Nanobody substitutions against a bacterial DUF302 domain-containing protein

The target was a bacterial DUF302 domain-containing protein, with this sequence: MDLQTPYAFGKTVQSSFEETETKVRKELLQEGFGILTEIDVSRKFKEKLDRNFRKYVILGACNPAMAWEAFARELNIGTLLPCNVVVYETDDGSTAVMIMDPVAALALIGNPEISQLAGKVREKMERVLSVL

The starting nanobody, numbered sequentially along its chain, was: QVQLQESGGGLVQAGGSLRLSCTASGRTISDYNMGWFRQAPGKEREFVATVSQINGDTDYADSVKGRFTISRDNAKNTVYLQMNSLKPEDTAVYYCAATVGRYARKEKYYEYWGQGTQVTVSS

Here is the predicted structure of the unmutated complex.
């Protein structure tokens, strides 16, 4: 099932959380995106607040060549990067994958060269989703 | 694709030390969590150690904790296993492996494997 918000797009799949996260990482790498950051949100809430939260991970995905171009044009773009991909377990036991929409998010910068780059990133992310 | 090649195995006396190396080709290991597994004769392959690609965090099987150290050198595309205070129970074929996933204790998530290197610890 396709999911969309003003700032993100993605879908739900029937695979387990662990299997889905692993496949997302593989498919991101196939498109040139390594994972630079990861935040296990469920674990952090348990550690910091002693509260249970659904399985939820935030992955900071980065294509180094595209990031280099972005920083060359807008040094402060790092406040909006890396591209976050989130994976979480839904209430019915399926798994959601949501990706920050770089076209929507980076439009705030007001730079056409960044907007063109964001479009290329979105195309790659759409390909990742298509094979999940 | 990643090809992995272990080296450094051999025969060593109990109490001794050995350092295994695993050199990767085809792709950089900087995108992978790297691990060591081992298989003794007649036993299932078991997790030994892992090192994370993002922050270098390590994790160890209880049986080797405090004696073995995993490390990575991304510039040399190589992962190491320093094995100290070796025991006859450490005798096994040691395998290097790579995964993009963070479930690095679980053999089923490792996509790429070396051929293994024999470590024999005599009493």
């Amino acid at each position: 099932m396709d999911l969309q918000t003003p700032y993100a797009f993605g879908k739900t799949v029937q695979s387990s959380f662990e299997e889905t996260e692993t496949k997302v990482r593989k498919e991101l790498l196939q498109e040139g995106f390594g994972i630079l950051t990861e935040i296990d949100v469920s674990r952090k809430f348990k550690e910091k607040l002693d509260r249970n939260f659904r399985k939820y991970v935030i992955l900071g995905a980065c294509n180094p060549a595209m990031a280099w171009e972005a920083f060359a044009r807008e040094l402060n773009i790092g406040t909006l990067l890396p591209c976050n991909v989130v994976v979480y377990e839904t209430d019915d036991g399926s798994t959601a994958v949501m990706i920050m929409d770089p076209v929507a998010a980076l439009a705030l910068i007001g730079n056409p060269e960044i907007s063109q780059l964001a479009g290329k990133v979105r195309e790659k992310m759409e390909r990742v989703l298509s094979v999940l | 694709q990643v090809q992995l090649q272990e080296s450094g195995g051999g025969l060593v006396q109990a109490g001794g030390s050995l350092r295994l190396s695993c050199t990767a080709s085809g792709r950089t290991i900087s995108d992978y969590n790297m691990g060591w597994f081992r298989q003794a004769p007649g036993k299932e392959r078991e997790f030994v150690a892992t090192v994370s690609q993002i922050n270098g965090d390590t994790d160890y099987a209880d049986s080797v904790k405090g004696r073995f150290t995993i490390s990575r050198d991304n510039a040399k595309n190589t992962v190491y296993l320093q094995m100290n205070s070796l025991k006859p129970e450490d005798t096994a074929v040691y395998y290097c492996a790579a995964t993009v996933g963070r479930y690095a204790r679980k053999e089923k998530y490792y996509e790429y494997w070396g051929q293994g290197t024999q470590v024999t610890v005599s009493s």

All structures and binding outcomes here are predictions from modeled interfaces, not measurements.

The first trial changed the binder's Tyr109 to Lys in CDR3. The tyrosine had hydrogen-bonded to the target's Glu18 and packed against its Thr22. The variant came out behind the starting design in the prediction. Lysine made no lasting contact, and the binder's Arg102 and Tyr103 also lost interactions. A flexible positive chain apparently could not replace the ring, even near acidic residues.

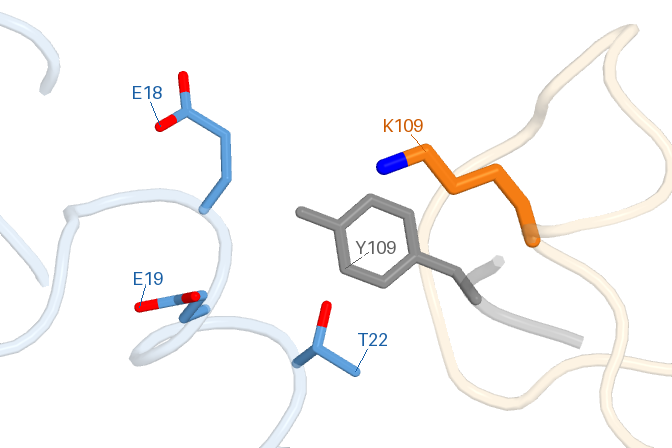
Tyr109 to Lys near the target's Glu18, Glu19 and Thr22, with the old side chain gray, the new one orange and target residues blue. In every panel, a dashed line is a polar contact in that particular model; only those that persist from model to model count as bonds in the text.

The second trial changed Gly101 to Lys in CDR3, where glycine had only grazed the target's helical Thr22 and Arg25. The substitution was predicted to be severely damaging. No reliable binding arrangement emerged, perhaps because a long, positive side chain was crowded against the helix and repelled by its arginine.

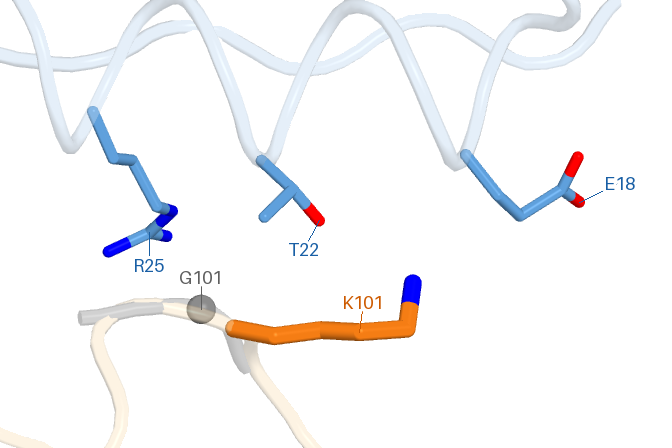
Gly101 to Lys near the target's Glu18, Thr22 and Arg25.

In the third trial, CDR3's Lys106, which formed a salt bridge with the target's Glu18, became Tyr. This was predicted to be tolerated, but the starting design was kept. The new tyrosine found no stable partner, and the binder's Tyr109 lost its hydrogen bond to the same glutamate, suggesting that neither polar link was essential.

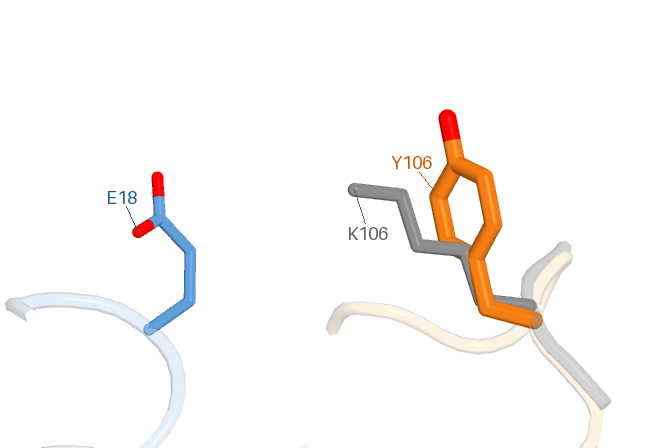
Lys106 to Tyr near the target's Glu18.

The fourth trial combined Gln53 to Ile in CDR2 with Tyr103 to Arg in CDR3. The glutamine had hydrogen-bonded to the backbone of the target's Ile35, while the tyrosine lay against the target's Glu18 and Glu21 and hydrogen-bonded to the latter. The pair came out far behind in the prediction, and its placement was uncertain. Isoleucine's side chain cannot hydrogen-bond and arginine lacks an aromatic ring, so either could have been responsible.

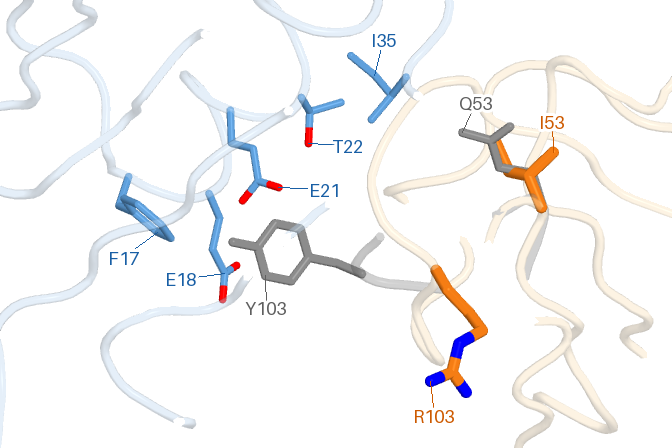
Gln53 to Ile and Tyr103 to Arg, laid onto the earlier pose, near the target's Glu18, Glu21 and Ile35.

The fifth trial changed Val100 to Pro in CDR3. Valine had rested against the target's Arg25 and Lys26, with its backbone hydrogen-bonded to that arginine. The substitution was predicted to strengthen binding and was carried forward. Proline kept the packing without the hydrogen bond, and the binder's Tyr109 gained packing against the target's Glu18. Proline restricts the backbone and may have held the loop in a suitable shape.

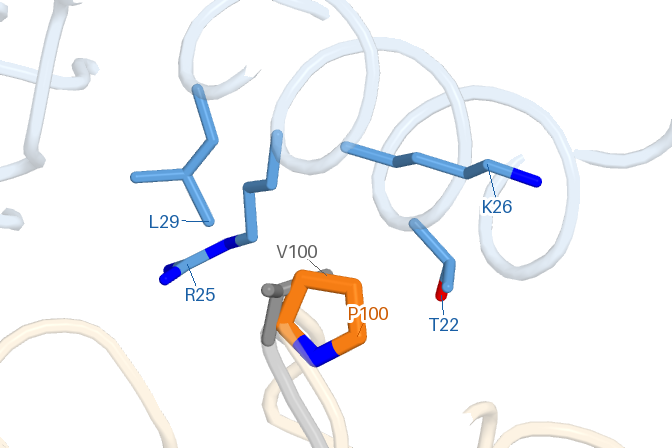
Val100 to Pro near the target's Thr22, Arg25, Lys26 and Leu29.

The sixth trial changed the binder's Gly101, which lightly brushed the target's Thr22 and Arg25, to Ser. The predicted effect was positive, and serine joined Pro100 in the best design so far. It packed against the target's threonine and hydrogen-bonded to it. A small hydroxyl-bearing side chain probably fitted a space that lysine could not.

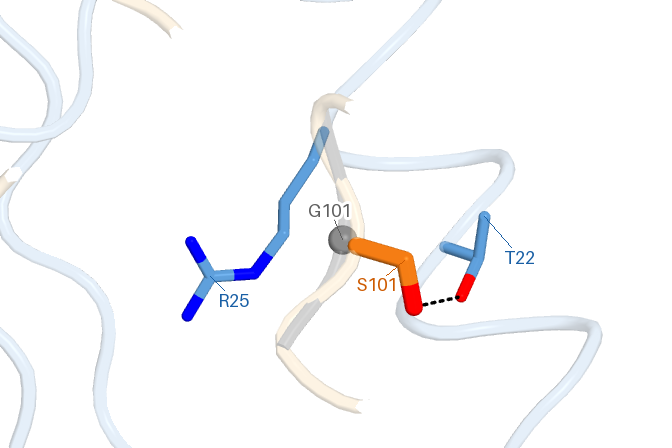
Gly101 to Ser near the target's Thr22 and Arg25.

The seventh trial paired Asp31 to Trp in CDR1 with Ile54 to Val in CDR2. On the target, the aspartate had touched Leu29, and the isoleucine had contacted the strand residues Ile35, Leu36 and Glu38. The pair was predicted to stabilize the complex, and both were kept. Tryptophan spread across the target's Leu29, Gly34, Ile35, Leu36 and Pro64, while valine retained contact with its Ile35 and Glu38. Covering that nonpolar patch was a plausible source of the gain, although neither substitution was tested alone.

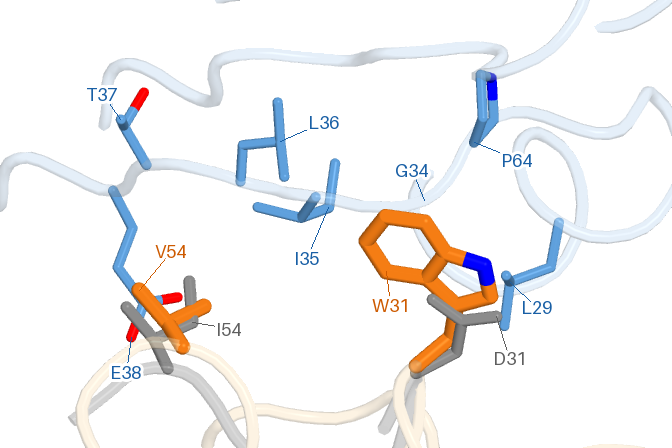
Asp31 to Trp and Ile54 to Val near the target's Leu29, Gly34 to Glu38, and Pro64.

The eighth trial changed the binder's Tyr109 to Asn. By then the tyrosine lay along the target's Glu18, Glu19 and Thr22, still hydrogen-bonded to Glu18. The variant came out behind the best design so far in the prediction. Asparagine scarcely reached that glutamate, although the binder's Val54 gained contact with the target's Thr37. As with lysine, losing the ring's coverage of the helix was the likely cost.

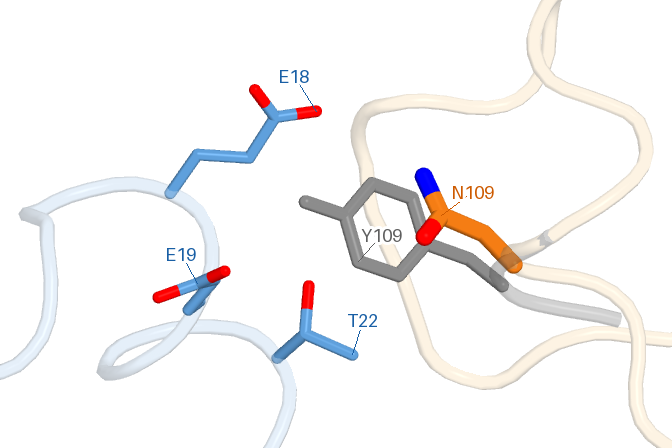
Tyr109 to Asn near the target's Glu18, Glu19 and Thr22.

In the ninth trial, CDR1's Tyr32, which leaned on the target's Leu29, became Leu. The predicted effect was neutral, and tyrosine stayed. Leucine made the same contact, so nonpolar bulk seemed sufficient here.

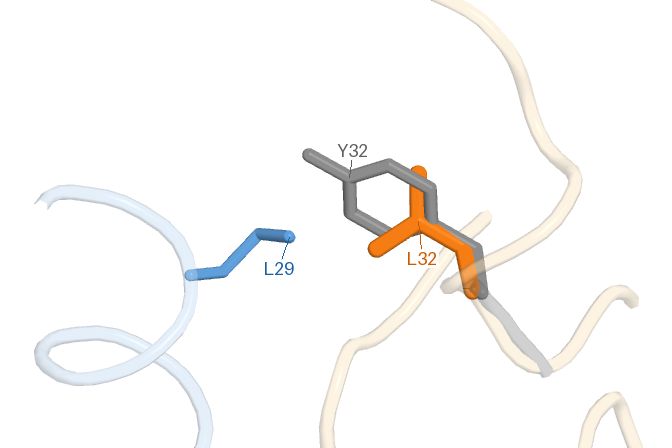
Tyr32 to Leu near the target's Leu29.

The tenth trial changed the binder's Pro100, seated against the target's Arg25 and Lys26, to Asp. This was predicted to weaken binding greatly. Aspartate restored the backbone hydrogen bond to the arginine but packed only against the lysine, and formed no salt bridge. Elsewhere, the binder's Arg27 and Val54 gained contacts, while its Trp31 lost the target's Leu36 and its Glu111 lost packing against the target's Lys26. Despite its positive neighbors, this position seemed to suit nonpolar side chains such as valine and proline.

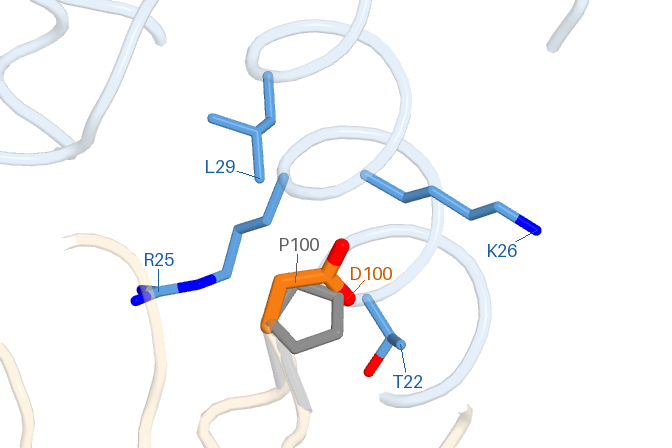
Pro100 to Asp near the target's Thr22, Arg25, Lys26 and Leu29.

The eleventh trial changed Arg102 to Tyr in CDR3. The arginine had formed salt bridges with the target's Glu21 and Asp40 and packed against its Glu21 and Glu38, while lying near its like-charged Arg25. The predicted effect was strongly negative, with no dependable model of the complex. A neutral ring probably could not replace a positive charge linking acidic residues on the helix and strand.

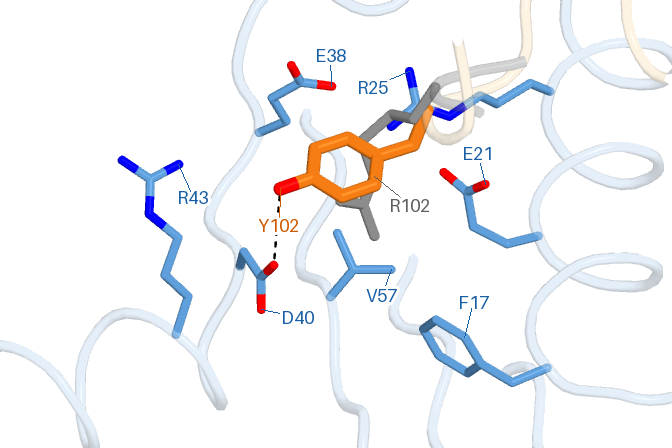
Arg102 to Tyr near the target's Glu21, Arg25, Glu38 and Asp40.

The twelfth trial made two binder substitutions, Val54 to Asp and Ser101 to Asn. Valine had touched the target's Ile35 and Glu38, and serine had hydrogen-bonded to its Thr22. Together they were predicted to destabilize the complex severely, and the binder could not be placed with confidence. Aspartate may have been repelled by the target's glutamate, or asparagine may have been too large, but their effects could not be separated.

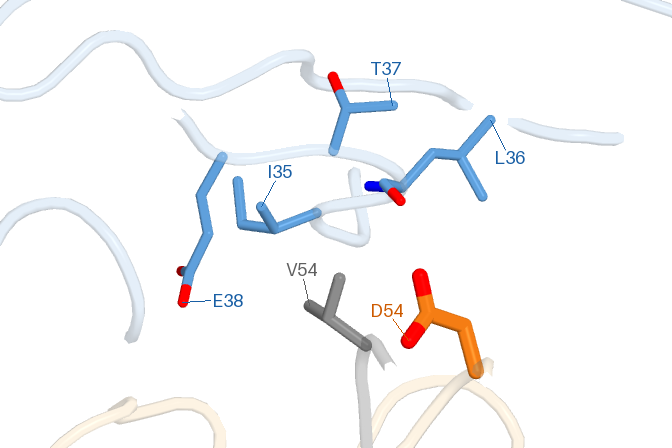
Val54 to Asp near the target's Ile35, Leu36, Thr37 and Glu38.

The thirteenth trial changed Arg27 to Gln in CDR1, where arginine just skimmed the target's Leu29. The variant came out about level in the prediction and was not adopted. Glutamine made no persistent contact, consistent with a peripheral position.

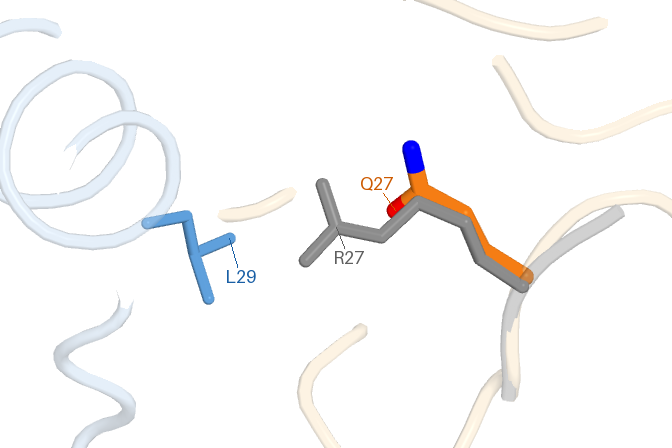
Arg27 to Gln near the target's Leu29.

The fourteenth trial changed the binder's Tyr103 to Gln. The tyrosine had packed against the target's Glu18 and hydrogen-bonded to its Glu21. The substitution was predicted to be highly damaging. Glutamine kept the packing but lost the hydrogen bond. The binder's Lys106 also lost its packing and salt bridge with the target's Glu18, and its Tyr109 lost the hydrogen bond there. The ring may have both reached Glu21 and organized the surrounding loop.

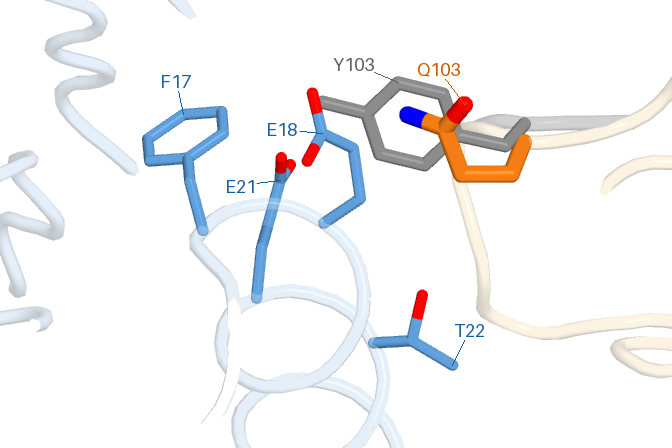
Tyr103 to Gln near the target's Phe17, Glu18, Glu21 and Thr22.

The fifteenth trial combined the binder's Val54 to Ile and Arg102 to Tyr. Valine had contacted the target's Ile35 and Glu38, and arginine had bridged its Glu21 and Asp40. The pair came out far behind in the prediction, without a trustworthy binding arrangement. Losing the arginine was the likelier cause, since that substitution alone had a similar effect and earlier designs had accommodated isoleucine.

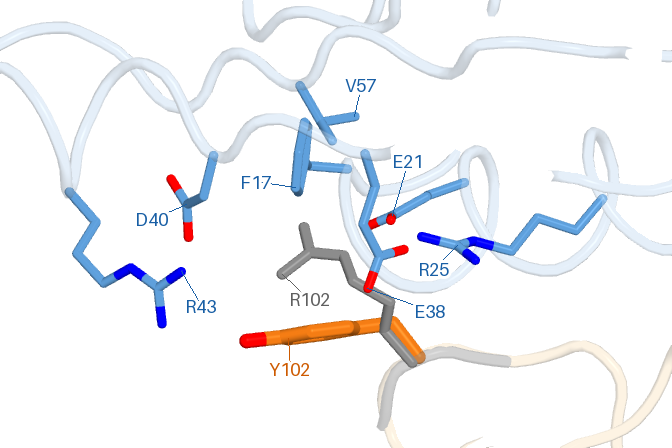
Arg102 to Tyr near the target's Glu21, Arg25, Glu38 and Asp40.

The sixteenth trial changed the binder's Trp31, which covered the target's Leu29, Gly34, Ile35, Leu36 and Pro64, to Glu. This was predicted to weaken binding. Glutamate touched only the target's Leu29, much like the original aspartate, supporting the idea that this patch preferred a broad hydrophobic side chain.

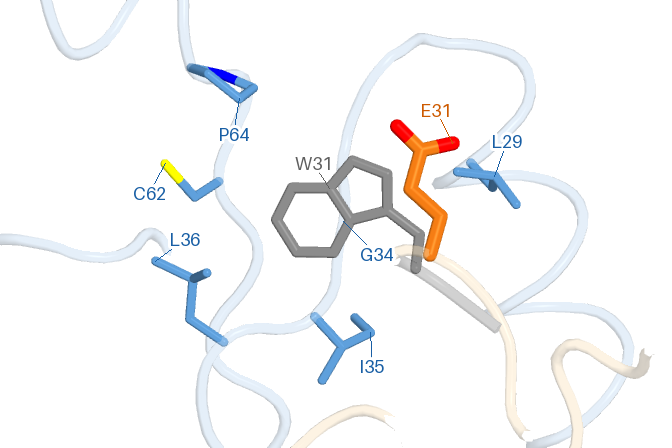
Trp31 to Glu near the target's Leu29, Gly34, Ile35, Leu36 and Pro64.

The best design overall came from the seventh trial and carried Trp31, Val54, Pro100 and Ser101. It came out far ahead of the starting nanobody in the prediction, with a confidently modeled interface.

Its sequence was: QVQLQESGGGLVQAGGSLRLSCTASGRTISWYNMGWFRQAPGKEREFVATVSQVNGDTDYADSVKGRFTISRDNAKNTVYLQMNSLKPEDTAVYYCAATPSRYARKEKYYEYWGQGTQVTVSS

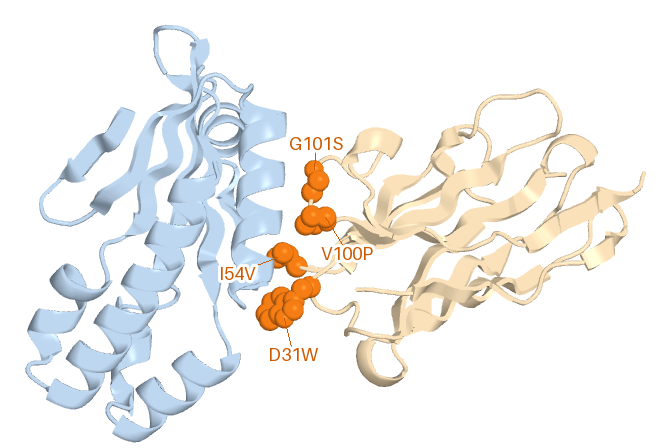
The final complex, with the target pale blue, the binder pale orange and side chains that differ from the start as orange spheres.

Along the target's helix, the predictions favored a binder with compact, nonpolar Pro100 against Arg25 and Lys26, small, polar Ser101 at Thr22, and tyrosines at 103 and 109 around Glu18 and Glu21. They also favored the binder's positive Arg102 between the target's Glu21 and Asp40, and a large aromatic at binder position 31 over the patch from Leu29 to Leu36 and Pro64. Beside the target's Ile35, the binder accommodated Val or Ile at 54 and retained the hydrogen-bonding Gln53, whose importance was never isolated. Binder positions 27, 32 and 106 tolerated the substitutions tried. The changes to avoid, according to the predictions, were acidic residues at 31 or 100, a long positive chain at 101, and loss of Arg102 or either of the tyrosines at 103 and 109.